The target was a bacterial four helix bundle protein. The site lay across neighboring helices and the C-terminal tail, and the binder was a nanobody.

Target sequence: MNLMANYKNLIAWQKAHKLALLIYKLTESFPRHEQFALTTQLRRAVLSIPTNIVEGYNRKSKKEFVHFIDIALGSVAEVEYLLEFSVDLGYINEADIKESKMLIVEVGKLLWSIQKSQLQP

Starting nanobody: QVQLVESGGGLVQAGDSLRLSCAASGRTFGAIEMGWFRQAPGKERERVASILWIGDITDYADSVKGRFTISRDNAKRTLYLQMNTLKPEDTAVYYCAARFAGEGVYWGQGTQVTVSS

Co-folded model of the target and the binder:
């Protein structure tokens, strides 16, 4: 009856959702002057991961599904960069992002295993 | 913009090893996949190996499995291809490639690898 909830059974979605929650929590401590800059950019990038998984899940074709997974992978890479940049700026330290970095790698690997390589001539 | 510059090609004998390098400059974050392609004279360009930028998941063409290893060093912004037990049929121009989500593939200029019998 309700197919909307079935995406919650996807491990990739579960891990991406958890990562998004961690990043929202982590960025609460960012300086106020970043509120509409780095904080917003990082939160938008990380939220894009589970939302694109959901978007792709609701598609009928494998090609469309793979396309949305590709977008989610791009967002994983952006989150990784912005987290490392946040450490370089001194807003957080390596210990603060340990769980988030583990989830980034897990989500990336899961999404890759679904999508397979898309590098073509 | 992204610029990719290959190096490490050359003339070697069958059985030798070579290590190719690909230095990336310009925009280097957000790439989700990188890889190596090759093109022998009169042949179509073919994928040799690819690597997910995050993590260490790799994929290889059957003709190079067990002999070639793709790897990367994010600190140096460099992609590598270790080529062992080289064969004359590995002779080709080798190209580095990078893909960003929603974009096409960015290519290097290529480096020649020639394997003599």
């Amino acid at each position: 009856m309700n197919l909307m909830a079935n995406y919650k059974n996807l491990i990739a979605w579960q891990k991406a959702h958890k990562l998004a929650l961690l990043i929202y929590k982590l960025t609460e401590s960012f300086p106020r002057h970043e509120q509409f800059a780095l904080t917003t950019q990082l939160r938008r990038a990380v939220l894009s991961i589970p939302t694109n998984i959901v978007e792709g899940y609701n598609r009928k074709s494998k090609k469309e599904f793979v396309h949305f997974i590709d977008i989610a992978l791009g967002s994983v890479a952006e989150v990784e960069y912005l987290l490392e940049f946040s450490v370089d700026l001194g807003y957080i330290n390596e210990a603060d992002i340990k769980e988030s970095k583990m989830l980034i790698v897990e989500v990336g690997k899961l999404l890759w295993s679904i999508q397979k390589s898309q590098l073509q001539p | 913009q992204v610029q990719l510059v290959e190096s490490g090609g050359g003339l070697v004998q069958a059985g030798d090893s070579l290590r190719l390098s690909c230095a990336a400059s310009g925009r280097t974050f957000g790439a989700i996949e990188m890889g190596w392609f090759r093109q022998a004279p009169g042949k179509e360009r073919e994928r040799v190996a690819s690597i997910l930028w995050i993590g260490d998941i790799t994929d290889y063409a059957d003709s190079v499995k067990g002999r070639f290893t793709i790897s990367r060093d994010n600190a140096k912004r460099t992609l590598y291809l270790q080529m062992n037990t080289l064969k004359p049929e590995d002779t080709a121009v080798y190209y580095c490639a990078a893909r960003f989500a929603g974009e096409g593939v960015y290519w290097g200029q290529g480096t020649q690898v020639t394997v003599s019998s």

Every structure and outcome here was computed, and none was measured at the bench. Numbering runs sequentially along each chain, not by an antibody scheme. Each trial made one or more swaps in the parent, the best design up to that point.

At the start, the binder's CDR1 placed F29 against target Y81, I32 against target L73, and E33 against target W112 and the tail. CDR2 laid L52, I54 and I57 on the helices. In CDR3, R99 formed a salt bridge with target D70, while A97 and V105 joined framework residue F37 around target L119.

Trial 1 combined D56Y and A101Y, and the variant was predicted to bind less tightly than the parent. In the binder, D56 of CDR2 had lacked a steady partner, and A101 of CDR3 had only grazed target D70 and G74. With the two tyrosines, the nanobody could not be placed reliably. A ring may have been too bulky so near the helix at position 101, but neither swap was tested alone.

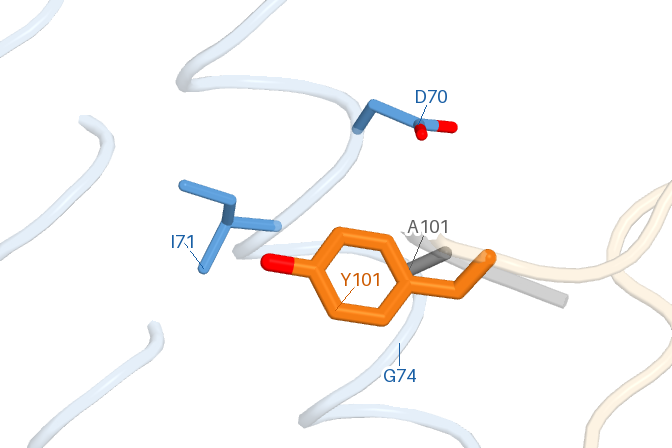
Binder swap A101Y is shown with the old side chain in gray, the new one in orange, and target D70, I71 and G74 in blue. Here and below, any dashes link polar atoms that lie close in one sampled model; the text goes by what most predictions agree on, which may be fewer bonds.

In trial 2, A31L and L52R were predicted to leave the binder holding the target about as tightly as before, so the parent stayed. Position 31 in CDR1 went from no steady contact to brushing target A77. In CDR2, R52 lay against target W112 as the leucine had, which arginine's long side chain allows. The pose shifted: binder F29 reached target E78, and binder R72 formed a salt bridge with target E80, but binder E33 lost its contacts with target W112 and S117. These gains and losses may have cancelled.

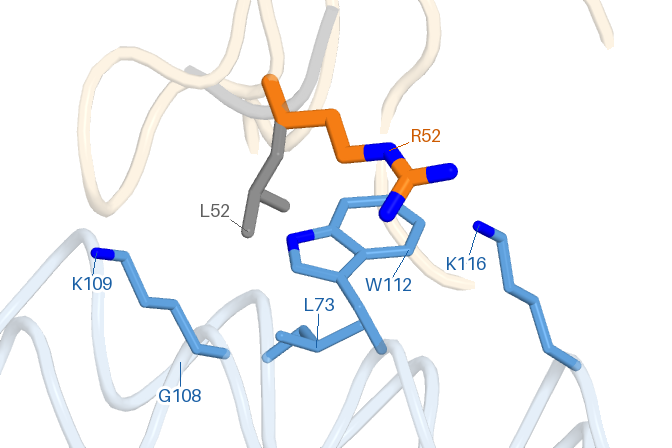
Binder swap L52R is shown near target L73, K109, W112 and K116.

Trial 3 introduced E33L, M34D and V105F, which rendered the modelled binder far less sticky. Binder E33 had hydrogen bonded to target S117 and the backbone of target Q118, while binder V105 and, faintly, M34 had touched target L119. No dependable pose emerged. A leucine side chain cannot make those hydrogen bonds, though a charge at the normally buried position 34 or a ring at 105 could also have hurt.

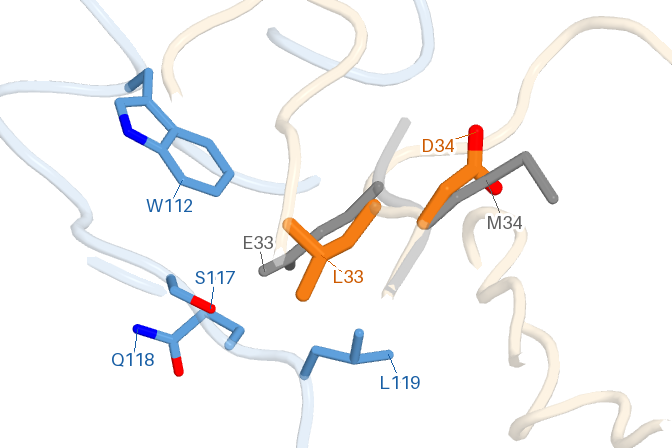
Swaps E33L and M34D are laid onto the parent's pose beside target W112, S117, Q118 and L119.

For trial 4, with L52F, A97S and R99V, the computed call was that binding fell sharply. The old residues had met target W112, L119 and D70, respectively, and the variant's placement was uncertain. Valine could not replace arginine's salt bridge, and serine brought a polar group to a nonpolar contact. Either was a plausible cost, as was the larger residue at 52.

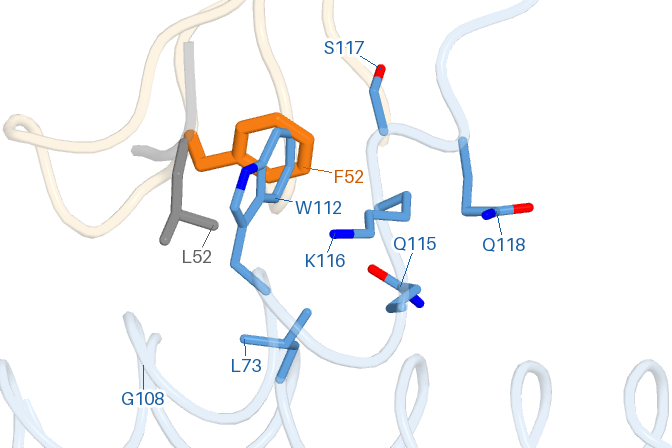
Swap L52F is laid onto the parent's pose near target L73, G108 and W112.

In trial 5, the effect of F29I and A101E was predicted to be much weaker binding. Binder F29 had rested on target Y81, and binder A101 had sat at the edge of target D70. The variant had no convincing pose. Repulsion between the new glutamate and that aspartate was a reasonable suspect, but its effect could not be separated from the loss of the aromatic ring in CDR1.

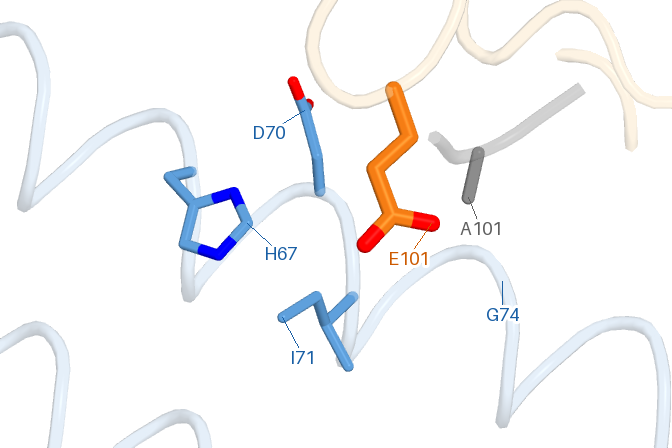
Binder swap A101E is shown with target H67, D70, I71 and G74.

Trial 6 made the swap W53S, and the complex was predicted to be tighter than the parent's. This CDR2 tryptophan had made no steady contact, and the serine only brushed target A77 and E80. Its neighbors gained more: binder I54 reached target L73, the backbone of binder G55 hydrogen bonded to target E80, and binder I57 met target V105. Removing a large, idle side chain apparently let the loop settle onto the helices. This variant became the parent.

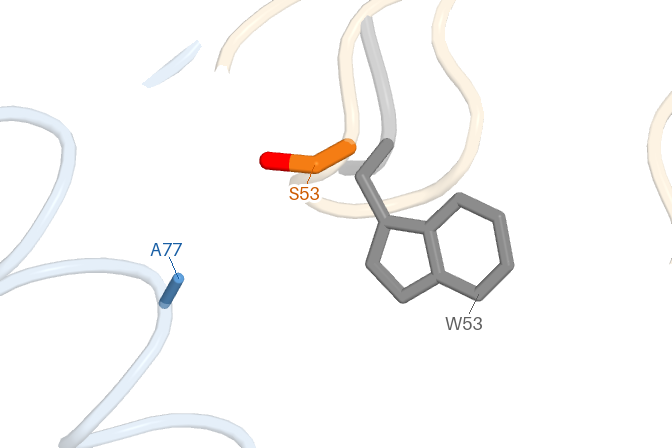
Binder swap W53S is shown beside target A77.

In trial 7, I32L and A101V were expected to leave the binder gripping more tightly. In the parent, I32 had only skimmed target L73, and A101 had skimmed target D70. Both replacements sat firmly against those same partners. A reshaped side chain and a slightly larger one seem to have closed small gaps, although the credit could not be divided. Both swaps were carried forward.

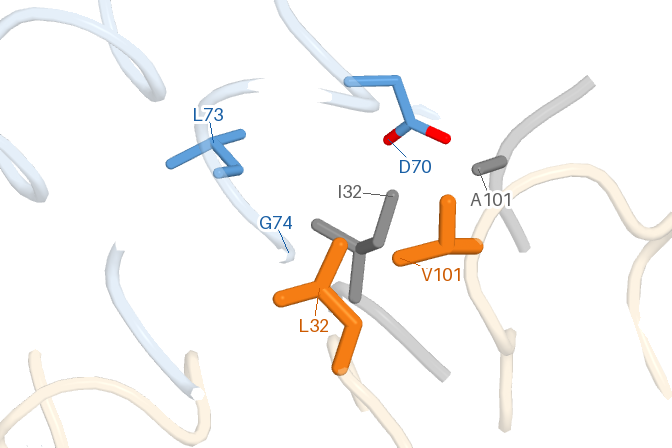
Binder swaps I32L and A101V are shown with target D70, L73 and G74.

Trial 8 brought G30N, S53G and V105L, which were predicted to make the binder much less sticky. Locally, little changed: binder position 30 still had no steady partner, G53 still grazed target E80, and L105 lay on target L119 as valine had. Elsewhere, binder V101 gained target I71, but binder I54 lost target I104 and G108, and binder E33 no longer nestled against target S117. Removing one glycine and adding another may have altered the loops, but the contacts did not identify a culprit.

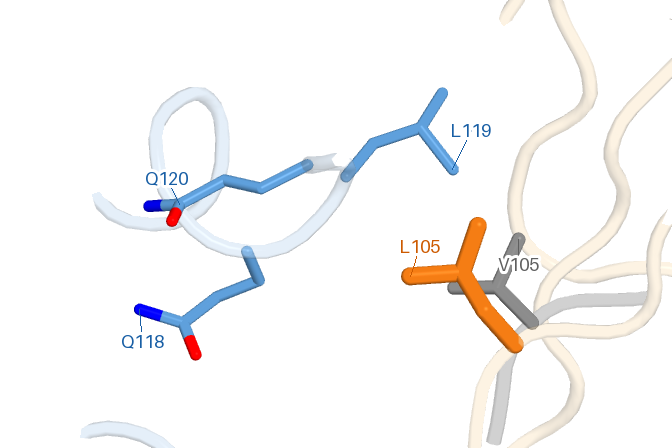
Binder swap V105L is shown with target Q118, L119 and Q120.

The call for trial 9, with G35A, L52R and R99L, was that predicted binding went far down. Binder G35 had lightly touched target L119, and binder L52 had leaned on target W112. No trustworthy pose remained. Since L52R had been tolerated in trial 2, albeit in another background, suspicion fell more on losing the salt bridge from binder R99 to target D70, or on crowding at position 35.

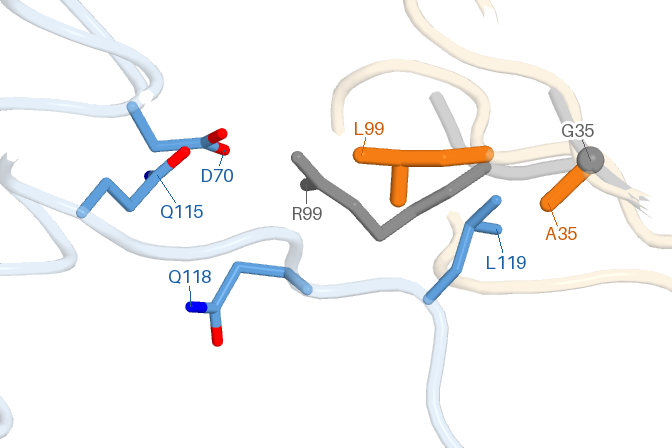
Swaps R99L and G35A are laid onto the parent's pose near target D70, Q115, Q118 and L119.

Trial 10 combined S53T, I57V and V105A, which improved the computed affinity. Binder T53 only grazed target E80. Binder V57 kept target K109 and W112 but gave up target V105, and binder A105 had only a light touch on target L119. Meanwhile, binder E33 gained a hydrogen bond to the backbone of target L119 while losing its packing against target W112, and binder L52 took over from I54 at target G108. The smaller side chains at 57 and 105 may have let their neighbors fit better. All three swaps entered the new parent.

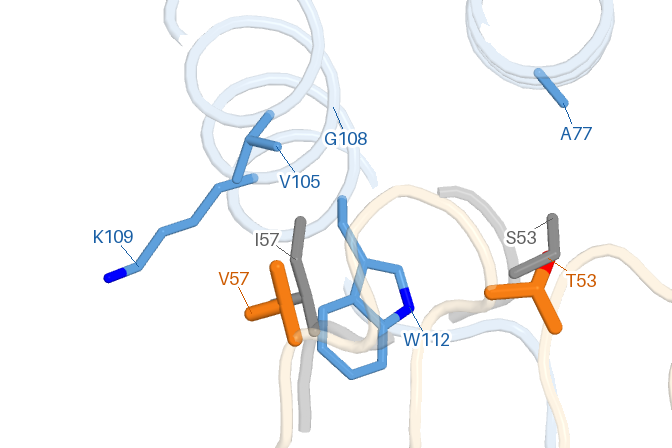
Binder swaps I57V and S53T are shown with target A77, V105, G108, K109 and W112.

In trial 11, with T53S, G102L and A105P, the predicted result was far weaker binding. The backbone of binder G102 had hydrogen bonded to target D70, while the other two positions had made only glancing contacts. The variant could not be positioned with confidence. Serine at 53 had served in earlier parents, so the CDR3 swaps were likelier causes, since both removing glycine and adding proline restrict a loop's backbone.

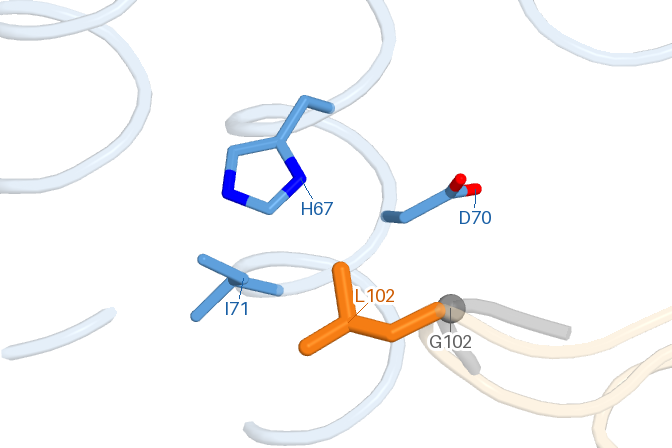
Binder swap G102L is shown beside target H67, D70 and I71.

Trial 12 paired R99Y with G102R, and this variant was predicted to bind far less tightly than the parent. Both old residues had held target D70, one by a salt bridge and the other through its backbone, and binder R99 had also lain against target Q118 and L119. No reliable pose was found. An arginine further along CDR3 apparently could not stand in for that arrangement.

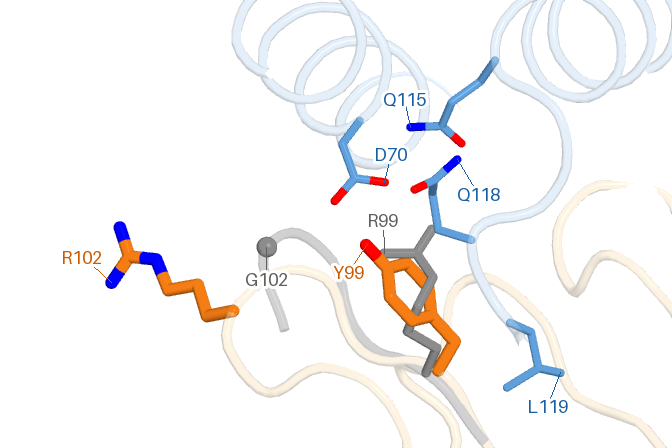
Swaps R99Y and G102R are laid onto the parent's pose near target D70, Q115, Q118 and L119.

In trial 13, G55Y left the modelled binder holding much less tightly. The CDR2 tyrosine kept glycine's backbone hydrogen bond to target E80, added a hydrogen bond to target E84, and lay against target E80, K101, I104 and V105. These added contacts did not explain the loss. Glycine can adopt backbone angles that strain other residues, and this turn may have needed that freedom.

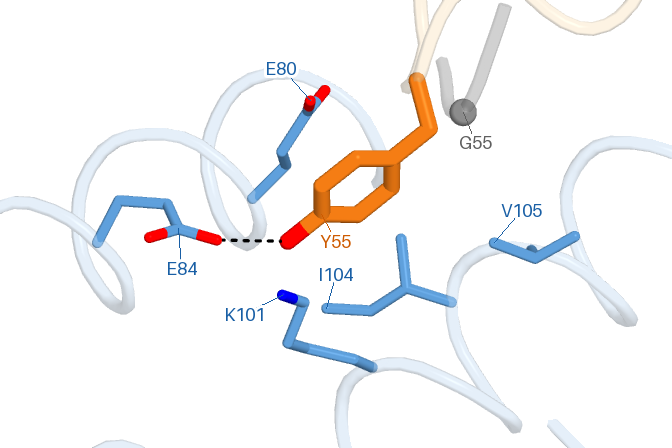
Binder swap G55Y is shown among target E80, E84, K101, I104 and V105.

Trial 14 introduced E33G and L52F, which were predicted to render the binder far less sticky. Binder E33 had hydrogen bonded to target W112 and S117 and to the backbone of target Q118 and L119, while binder L52 had fitted against target G108 and W112. The new pose was uncertain. Glycine has no side chain to sustain that network, and phenylalanine may have crowded the tryptophan.

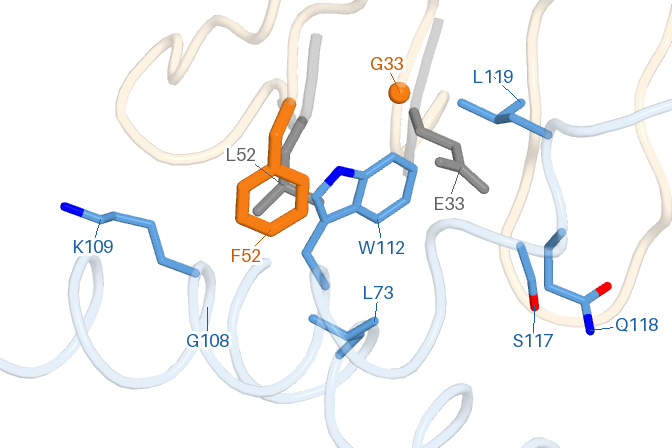
Binder swaps L52F and E33G are shown with target G108, W112, S117, Q118 and L119.

For G30N and V57L, in trial 15, the computed call was a steep drop in binding. Binder N30, like the glycine, made no steady contact, and binder L57 added target V105 to valine's partners. Other packing was traded back and forth, and target L119 lost both its backbone hydrogen bond with binder E33 and its contact with binder A97. The longer leucine may have nudged the binder, or CDR1 may have needed its glycine, as trial 8 also suggested.

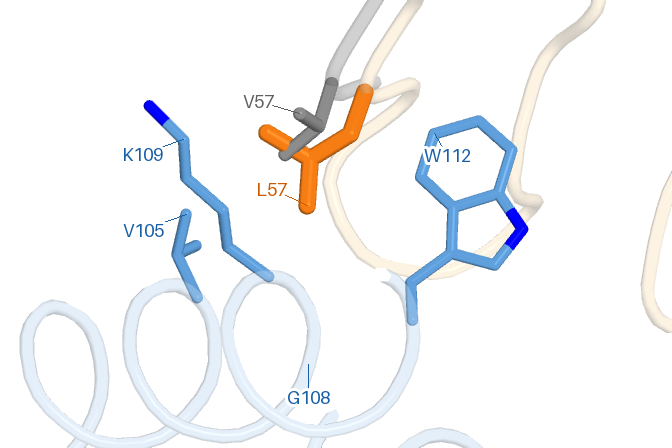
Binder swap V57L is shown with target V105, G108, K109 and W112.

Trial 16 made G102L and A105P, which greatly weakened the predicted affinity. The parent's G102 had bonded to target D70 and its A105 had brushed target L119, but the variant gave no dependable pose. This was trial 11 without T53S, so the CDR3 pair was enough to cause a large loss.

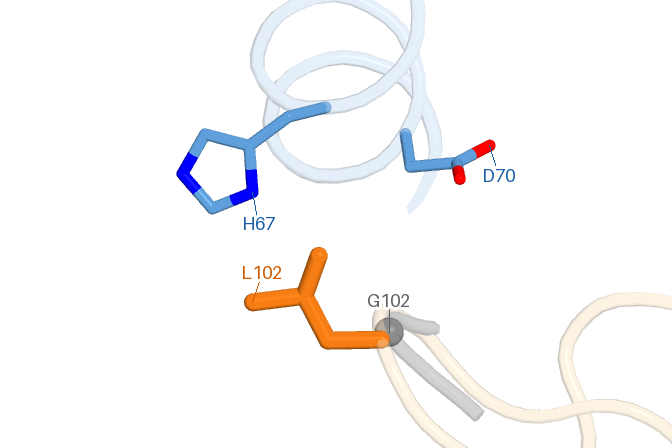
Binder swap G102L is shown next to target H67 and D70.

In trial 17, G30N, V57L and G102L were expected to give much weaker binding. Binder N30 again had no steady partner, and binder L57 kept target K109 and W112. Binder L102 retained the backbone bond to target D70 and added packing against target H67, D70 and I71. The hold on the tail frayed, however: binder E33 lost its bond to the backbone of target L119, and binder F37 and R45 lost target Q120 and P121, respectively. Because a pose survived with L102, the proline probably contributed to the uncertain placement in trials 11 and 16.

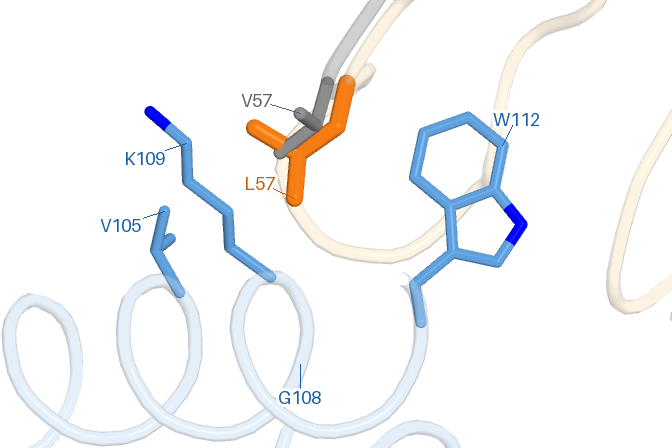
Binder swap V57L is shown facing target V105, G108, K109 and W112.

The best design overall came from trial 10. It differed from the start by I32L, W53T, I57V, A101V and V105A, and was predicted to bind far better, with a confidently modelled interface.

Final nanobody: QVQLVESGGGLVQAGDSLRLSCAASGRTFGALEMGWFRQAPGKERERVASILTIGDVTDYADSVKGRFTISRDNAKRTLYLQMNTLKPEDTAVYYCAARFVGEGAYWGQGTQVTVSS

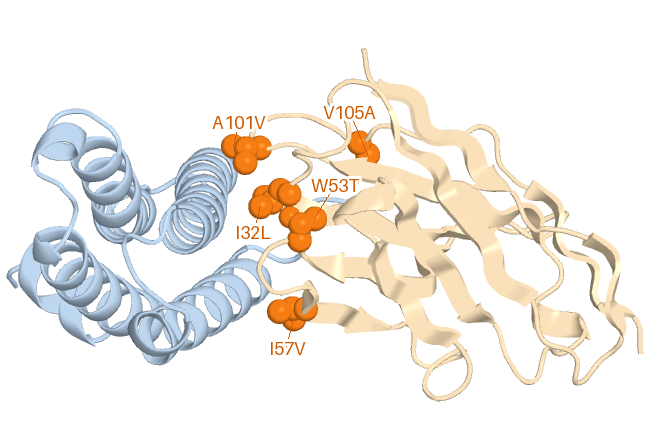
The whole final complex is shown with the target in pale blue, the binder in pale orange, and the side chains that differ from the start as orange spheres.

The predictions favored a binder that held both the helices and the tail. Its polar anchors were a glutamate at 33, hydrogen bonded to target W112 and the tail, and an arginine at 99, paired with target D70. Every variant lacking either fared far worse, though always alongside other swaps. Binder F37, R45, A97 and W107 cradled the tail from target L119 to P121.

Around those anchors, the predictions favored modest aliphatic side chains: leucine at 32 on target L73, leucine at 52 and valine at 57 on target W112, isoleucine at 54 on target L73, V76 and A77, and valine at 101 beside target D70. They also favored serine or threonine at binder position 53, and accepted alanine at 105. The clearest things to avoid were tryptophan at 53 and tyrosine in place of glycine at 55, each isolated by a single swap. Combined swaps also argued against replacing binder G30 or G102, and against phenylalanine at 52, tyrosine or glutamate at 101, and proline or anything larger than valine at 105.